# Shaping an antibody against retinol-binding protein 1

Our target is human retinol-binding protein 1, which carries retinol inside cells. The site we are looking at combines a helical region with neighboring loops. The helices offer small and branched hydrophobic side chains flanked by positive charges, while the loops contribute an aromatic ring and a mix of aspartates and arginines.

Here is the target: MPVDFTGYWKMLVNENFEEYLRALDVNVALRKIANLLKPDKEIVQDGDHMIIRTLSTFRNYIMDFQVGKEFEEDLTGIDDRKCMTTVSWDGDKLQCVQKGEKEGRGWTQWIEGDELHLEMRVEGVVCKQVFKKVQ

Our binder is an antibody Fv, and it starts as: VH: EVQLVESGGGLVQPGGSLKLSCAASGFTISKYVMNWVRQAPGKGLEWVARIDDEDTGSDTYYADSVKDRFTISRDDSKNTAYLQMNNLKTEDTAVYYCARDLQVPDDDGSYWGQGTLVTVSS VL: QTVVTQEPSLTVSPGGTVTLTCGSSTGAVGDGHLANWVQQKPGQAPRGLIGSKNKRYSGTPARFSGSLLGGKAALTLSGVQPEDEAEYYCLLIYGKNEVFGGGTKLTVL

Computed backbone of the complex, before any changes:
Amino acid sequence: MPVDFTGYWKMLVNENFEEYLRALDVNVALRKIANLLKPDKEIVQDGDHMIIRTLSTFRNYIMDFQVGKEFEEDLTGIDDRKCMTTVSWDGDKLQCVQKGEKEGRGWTQWIEGDELHLEMRVEGVVCKQVFKKVQ
Amino acid sequence: EVQLVESGGGLVQPGGSLKLSCAASGFTISKYVMNWVRQAPGKGLEWVARIDDEDTGSDTYYADSVKDRFTISRDDSKNTAYLQMNNLKTEDTAVYYCARDLQVPDDDGSYWGQGTLVTVSS
Amino acid sequence: QTVVTQEPSLTVSPGGTVTLTCGSSTGAVGDGHLANWVQQKPGQAPRGLIGSKNKRYSGTPARFSGSLLGGKAALTLSGVQPEDEAEYYCLLIYGKNEVFGGGTKLTVL
Repeated sequence: MPVDFTGYWKMLVNENFEEYLRALDVNVALRKIANLLKPDKEIVQDGDHMIIRTLSTFRNYIMDFQVGKEFEEDLTGIDDRKCMTTVSWDGDKLQCVQKGEKEGRGWTQWIEGDELHLEMRVEGVVCKQVFKKVQ
Repeated sequence: EVQLVESGGGLVQPGGSLKLSCAASGFTISKYVMNWVRQAPGKGLEWVARIDDEDTGSDTYYADSVKDRFTISRDDSKNTAYLQMNNLKTEDTAVYYCARDLQVPDDDGSYWGQGTLVTVSS
Repeated sequence: QTVVTQEPSLTVSPGGTVTLTCGSSTGAVGDGHLANWVQQKPGQAPRGLIGSKNKRYSGTPARFSGSLLGGKAALTLSGVQPEDEAEYYCLLIYGKNEVFGGGTKLTVL
């Protein structure tokens, strides 16, 4: 059976997020706000179709995509870039490549027990997040 | 009381250089984001440069119109920010303000100095 | 290059209500653009009024409020006073850059 990310996930760990945002040229004021947040993840997986909602009291960010199909990702209000983004399977992990101005931008997401693990990368900087399933 | 006092403005010929100072009192300058903003005669405000607080690495950023000609810096021992302006052009003629925290404040807000006039003319 | 657009001028009667807007050439203005509002009275240095979209700085009268409205940042003055006659600038964050709007000249008649 393929891995099913469906669920509601609450943040436990957010390592090196400041440096990740700094590498994206995010303004220091917005970085300070973002580091105080503990966003939830709400994921719905229906075959190839995946919706990942990142939910916080400041704002929400929603990815709605087909695995394996490139789409334009609009990061307005984050680092104000657009990327040509592809999410694909690598074994039991989701691999995301965000092609654009910044080199090596992407993320990897996987499950360990009841934990959702997310590794975000840009220009050699790595941010690690861990979420706990609550539904 | 928070105060910012700009100095160093004056008359300069095109191609010349000036260094502006922004002396801060009532707060520790290295703990805050500091900006330079200019206003050409009869015109609106234009952001020029920023130096971020020490705790986030003191990164510097510049408007495209001044990039590679202007340098923002900070001297913590003098509680003073600077704007080194090289290769001045007539379009750089403006009143130059320094300002604390033009973005989201978690504190009481942004503070502005009185400005210092730079005139670039032959 | 991002252009931030404000009404060039607006007129309001004393006691009236007026809303100034701040739009962006690149799309909708959102929470992540951290709109700031700056007042400049004739012959004076600028003064910060509102930051983080809707937070009044110390000394800003309660009649000033900030919001997001229809994909723009907005500054609303309710119960306008003669001393509110000034030029109002918005400032938006775009990545590592900061962009001022062209300013709105508010006349109180």

I label binder residues VH or VL; residues without a chain label belong to the target. Numbering runs sequentially along each chain and follows no antibody scheme. Every structure here is predicted, and every effect comes from comparing computed interfaces, with nothing measured. Each candidate is built on the best design so far, the parent, and judged against it.

At the outset, CDR-H2 faces the helices, where VH Asp53 pairs with Lys32 and VH Asp59 with Arg22. In CDR-L1, VL Leu34 rests against Ala29, Leu30, Ile33 and Phe58. CDR-L3 lies along Asp25, Asn27 and Asp80.

## CDR-H2 and the helical face

We begin with VH D59W, which is computed to be unfavorable. The aspartate forms a salt bridge with Arg22, and with tryptophan there the complex cannot be placed reliably. A large neutral ring probably makes a poor substitute for that negative charge. We keep the starting design.

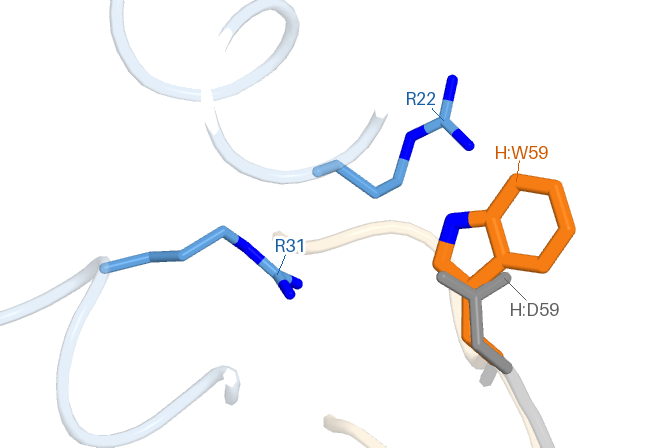
VH D59W beside target Arg22 and Arg31, with the old side chain in gray, the new one in orange and target residues in blue. These views use one predicted model apiece and draw its polar contacts as dashes; a bond that most other predictions lack is treated as absent in the text.

## The light-chain loops and their neighbors

The swap VL I93V, in CDR-L3, is computed to be favorable and gives us a new parent. Isoleucine and valine both lie against Asn27, so the contacts do not explain the gain. Perhaps a branched side chain one carbon smaller fits more easily.

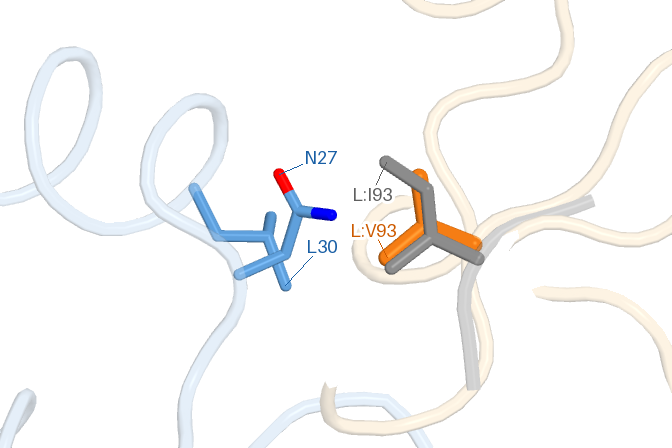
VL I93V with target Asn27 and Leu30.

Now combine VH D52Y, VL H33N and VL Y94G. The result is computed to be strongly unfavorable. In the parent, VH Asp52 touches Val28, VL His33 meets Gly77 and hydrogen-bonds to Asp80, and VL Tyr94 leans on Asp80. The candidate has no dependable binding geometry. Removing the rings beside Asp80 may matter, but so may the added bulk in CDR-H2.

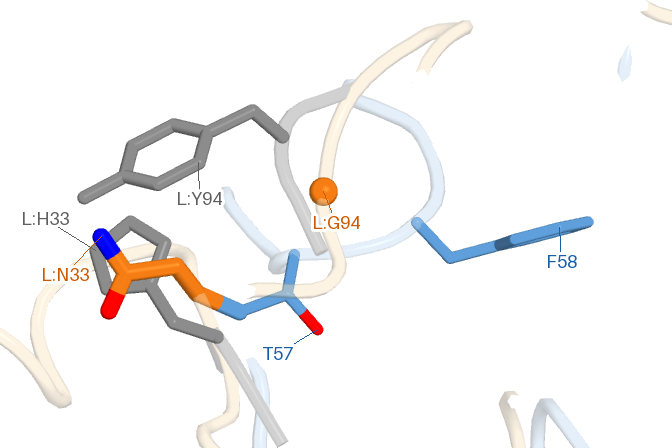
VL H33N and VL Y94G near target Thr57 and Phe58, with the old binder laid onto the new pose.

Pairing VL D31F with VL G95N is computed to be unfavorable. VL Asp31 sits against Phe58 and Arg59, and the backbone of VL Gly95 hydrogen-bonds to Asp80. After the swaps, the arrangement is uncertain. Glycine may allow a close approach that asparagine hinders, though we cannot separate the two changes.

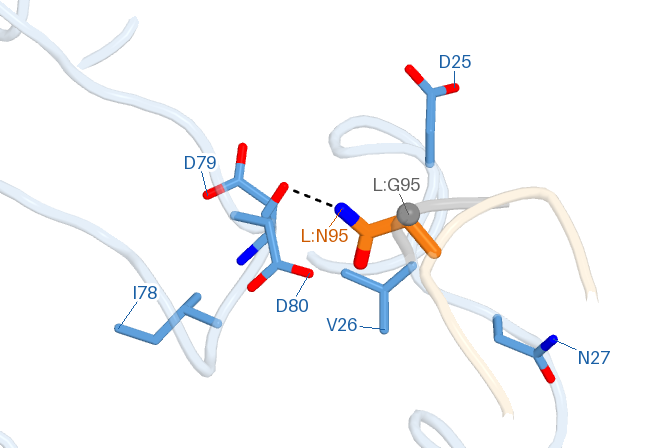
VL G95N among target Asp25, Val26, Asn27, Ile78, Asp79 and Asp80.

Next come VH T56S, VH G109I and VL K96R, a set that is computed to be favorable. All three carry forward. Where the lysine only grazes Asp25, VL Arg96 lies against Asp25, Asp79 and Arg81, hydrogen-bonds to the backbone of Asp79, and uses its own backbone to bond with Asp80. Arginine's broad, positive tip plausibly suits this acidic patch, despite the like charge of Arg81 nearby.

VH Ser56 trades threonine's packing on Val28 for glancing contacts, and VH position 109 has no steady contact before or after. Elsewhere, VH Asp52 gains a salt bridge with Arg31, VH Tyr61 meets Asp25, and VL Gly32 bonds backbone to backbone with Phe58. The losses include the VH Asp53 bridge to Lys32 and the VL His33 bond to Asp80. The credit belongs to the set as a whole.

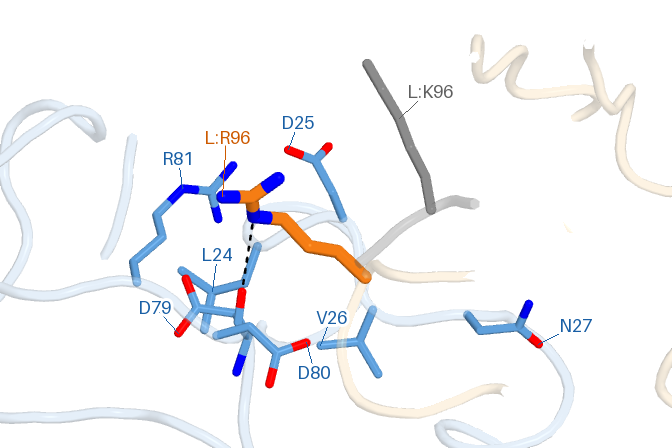
VL K96R with target Leu24, Asp25, Val26, Asn27, Asp79, Asp80 and Arg81.

What about VH V33L, VL G32L and VL V93N? This candidate is computed to be strongly unfavorable. In the parent, VH Val33 brushes Val28, VL Gly32 bonds to the Phe58 backbone, and VL Val93 rests on Asn27 and Leu30. No trustworthy complex emerges afterward. Crowding at the glycine, or a polar group beside Leu30, could be responsible.

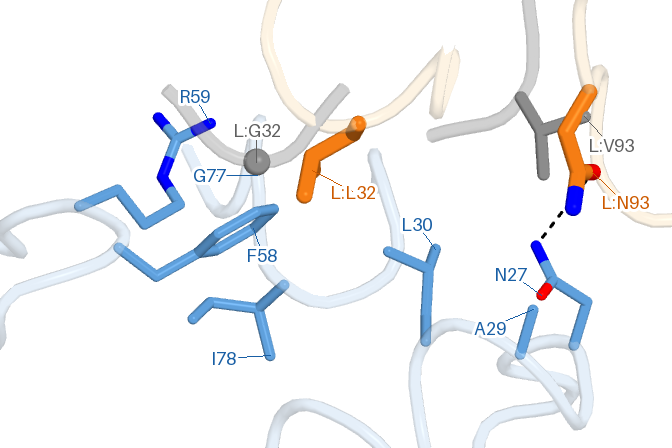
VL G32L and VL V93N with target Asn27, Ala29, Leu30, Phe58, Arg59, Gly77 and Ile78.

The combination of VH P105I, VL V93S and VL R96Y is also computed to be highly unfavorable. VH Pro105 only skims Ala29 and Ile33, whereas the VL swaps replace valine's hydrophobic surface and arginine's charge among the aspartates. Those look like the costlier changes, but the new placement is too doubtful to tell.

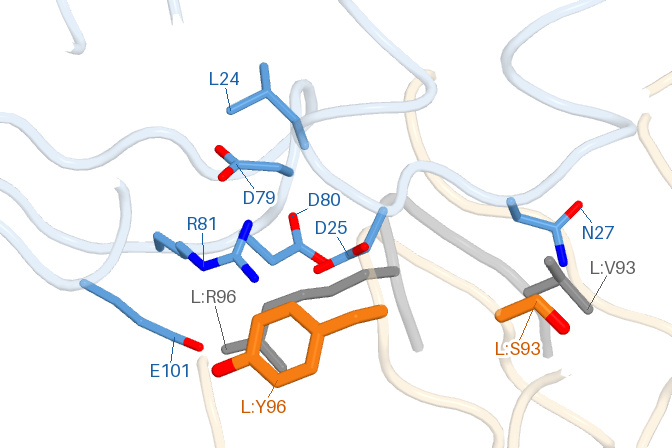
VL R96Y and VL V93S with target Leu24, Asp25, Asn27, Asp79, Asp80, Arg81 and Glu101.

With VL H33R and VL E98S, the effect is computed to be unfavorable. VL Arg33 stays peripheral, as the histidine is, brushing Phe58 and Thr76. VL Ser98 loses glutamate's hydrogen bond to Asn27, perhaps because it is too short. New contacts elsewhere, including a bond from VH Gln103 to Asn27, apparently do not compensate.

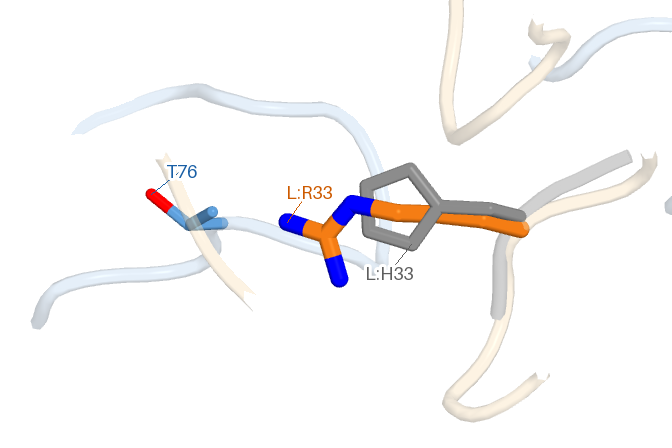
VL H33R beside target Thr76.

## CDR-H3 and the surrounding contacts

Take VH Q103F together with VL R96K: the pair is computed to be unfavorable. Phenylalanine settles on Ala29, which glutamine hardly reaches. Lysine makes a backbone bond with Asp25 but gives up arginine's contacts from Asp79 to Arg81. The VH Asp53 bridge to Lys32 returns, while VH Tyr61 leaves Asp25 and VL Gly32 loses its bond to Phe58. This partly undoes the earlier rearrangement, suggesting that arginine supports it.

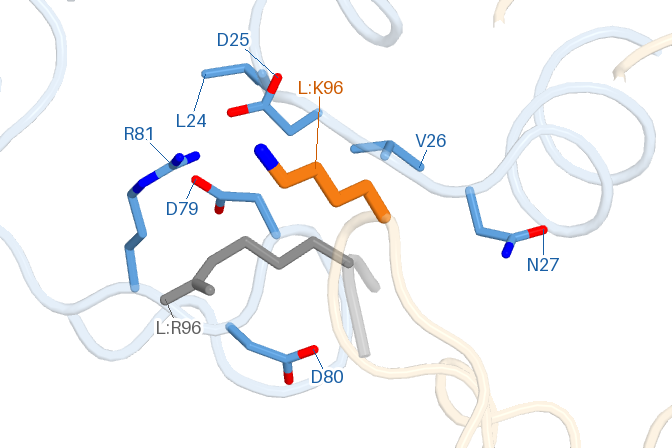
VL R96K with target Leu24, Asp25, Val26, Asn27, Asp79, Asp80 and Arg81.

A candidate carrying VH D59Q, VH Q103K and VL L34I is computed to be strongly unfavorable. It neutralizes the partner of Arg22, adds a charge at a position grazing Asn27 and Ala29, and reshapes the side chain resting on Leu30 and Ile33. Any of these might hurt, and the modelled complex is too uncertain to choose among them.

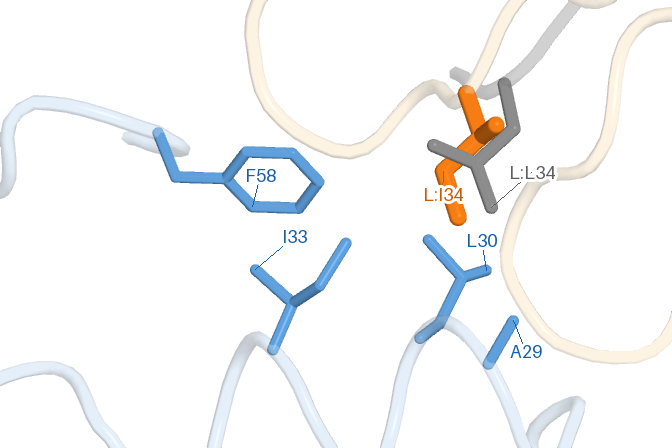
VL L34I with target Ala29, Leu30, Ile33 and Phe58.

We turn to VL D31L, VL H33A and VL E98A, and this trio is computed to be unfavorable by a wide margin. VL Asp31 and VL His33 touch Phe58 only lightly, while VL Glu98 hydrogen-bonds to Asn27. Alanine's side chain cannot make that bond, and removing the acids also shifts the binder's charge. Without a reliable structure, both explanations remain guesses.

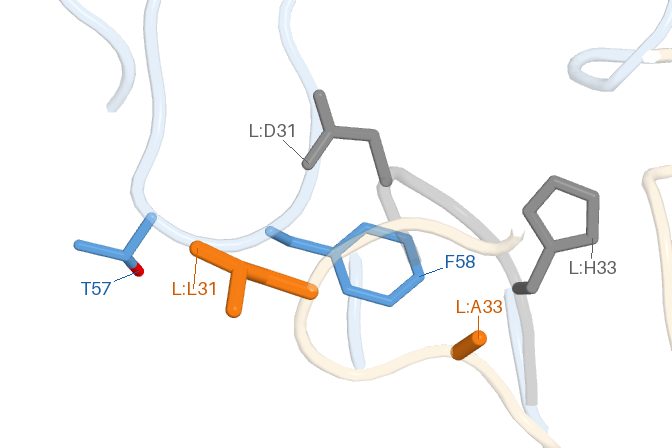
VL D31L and VL H33A near target Thr57 and Phe58, with the old binder superimposed on the new pose.

VH D59Q plus VL R96E is computed to be strongly unfavorable. Glutamine cannot keep a salt bridge with Arg22, and glutamate brings negative charge to the position that meets Asp25 and Asp79. The new geometry is unresolved, but poorer charge matching in both places is a reasonable inference.

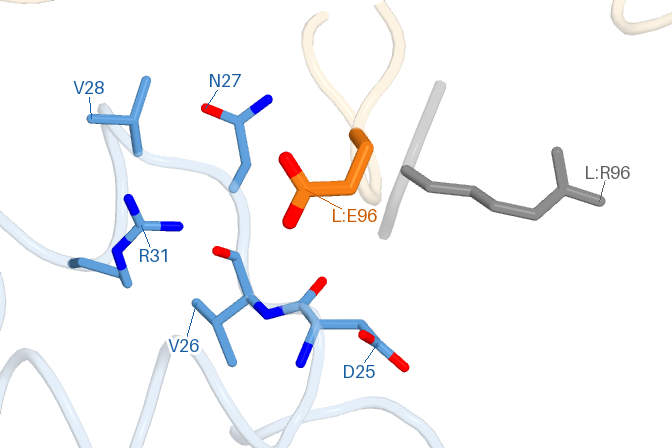
VL R96E with target Asp25, Val26, Asn27, Val28 and Arg31, the old binder overlaid on the new pose.

Now VH Q103F appears with VL A35V. This pair is computed to be favorable, and the candidate becomes the parent. VH Phe103 merely brushes Ala29, much as glutamine does, and neither residue at VL position 35 touches the target steadily.

The changes lie elsewhere. VH Asp53 regains Lys32, the VH Ser56 backbone bonds to Arg31, and VL Thr26 meets Thr76, while CDR-L3 sheds some contacts with Asp80 and Arg81. An indirect adjustment of the loops seems plausible. Neither swap is tested alone, though this result casts more suspicion on VL R96K in the earlier pairing.

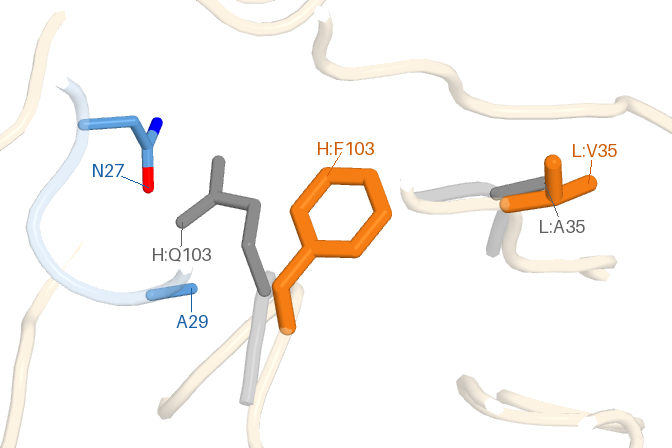
VH Q103F and VL A35V with target Asn27 and Ala29.

## Around Arg22 and Phe58

On its own, VH D59V is computed to be unfavorable. Valine still touches Arg22, but the salt bridge goes, along with the backbone bond from VH Gly57 to that arginine. Fresh hydrogen bonds from VH Ser56 and VH Tyr61 seem not to make up for it. As with tryptophan, the likely problem is the missing charge.

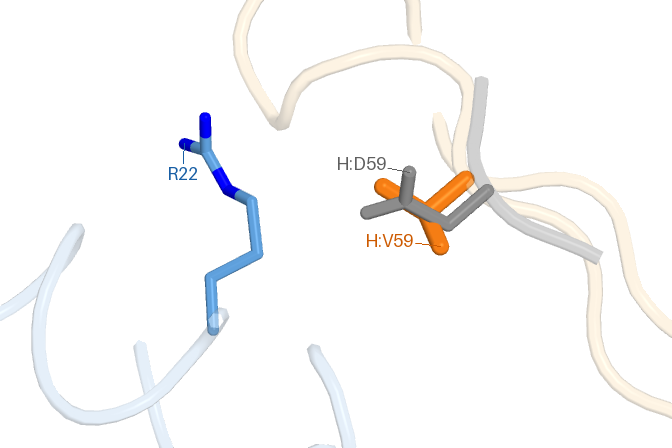
VH D59V beside target Arg22.

In CDR-L1, the swap VL H33W is computed to be unfavorable. Tryptophan, like histidine, makes only glancing contact with Phe58, and VL Arg96 regains its packing against Arg81. The larger ring finds nothing more to hold, but the contacts offer no clear cause for the decline.

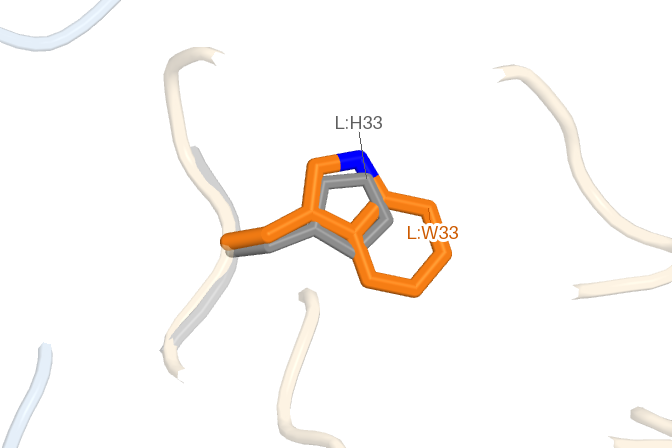
VL H33W, with no target residue near enough to be drawn.

Consider VH R50D, VH S56E and VL E98N, a combination that is computed to be strongly unfavorable. In the parent, VH Arg50 and VL Glu98 lightly touch Asn27, and the VH Ser56 backbone bonds to Arg31. The candidate cannot be positioned with confidence, so the cause is unclear. Extra acids in CDR-H2 evidently do not guarantee a gain, even beside basic target residues.

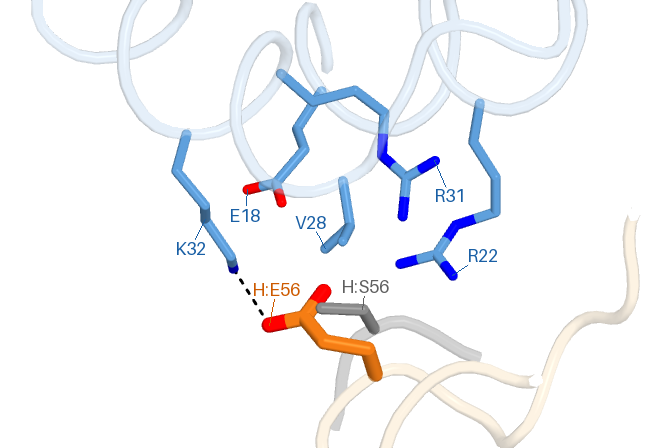
VH S56E with target Glu18, Arg22, Val28, Arg31 and Lys32.

## The whole interface

The best design is the parent formed by adding VH Q103F and VL A35V, which also carries VH T56S, VH G109I, VL I93V and VL K96R. It is computed to be far more favorable than the start, and its interface is predicted with confidence.

Its sequence is: VH: EVQLVESGGGLVQPGGSLKLSCAASGFTISKYVMNWVRQAPGKGLEWVARIDDEDSGSDTYYADSVKDRFTISRDDSKNTAYLQMNNLKTEDTAVYYCARDLFVPDDDISYWGQGTLVTVSS VL: QTVVTQEPSLTVSPGGTVTLTCGSSTGAVGDGHLVNWVQQKPGQAPRGLIGSKNKRYSGTPARFSGSLLGGKAALTLSGVQPEDEAEYYCLLVYGRNEVFGGGTKLTVL

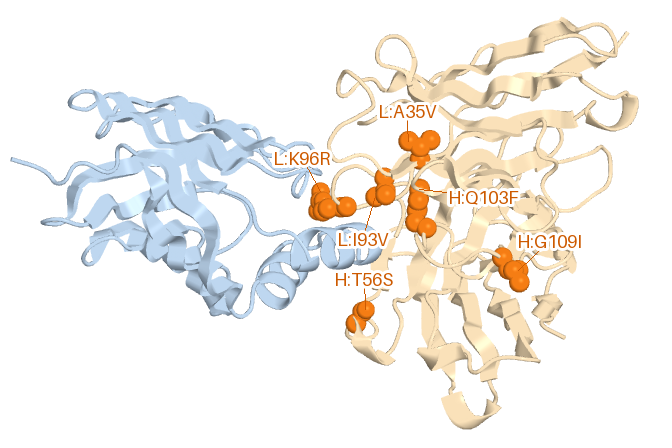
The whole final complex, with the target in pale blue, the binder in pale orange and side chains that differ from the start as orange spheres.

So what does this target want? On the helical face, the predictions favor aspartates at VH positions 52, 53 and 59, facing Arg31, Lys32 and Arg22 respectively. The evidence is clearest at VH 59, where both single swaps to neutral residues are unfavorable. Beside Asp25 and Asp79, the favored designs supply the opposite charge with VL Arg96, although that position always changes alongside others.

Between these charged patches, the predictions favor modest hydrophobic side chains: VL Leu34 against Ala29, Leu30, Ile33 and Phe58, and valine over isoleucine at VL 93. They retain VL Tyr94 against the target's loops, and glycines at VH 57, VL 32 and VL 95, whose backbones make hydrogen bonds. VH Phe103 and VL Val35 help as a pair, probably indirectly.

The predictions argue against neutralizing VH Asp59 or putting tryptophan at VL 33. More tentatively, since the evidence comes from combined swaps, they also argue against enlarging the VL glycines, making VL 93 polar, or replacing VL Arg96 or VL Glu98.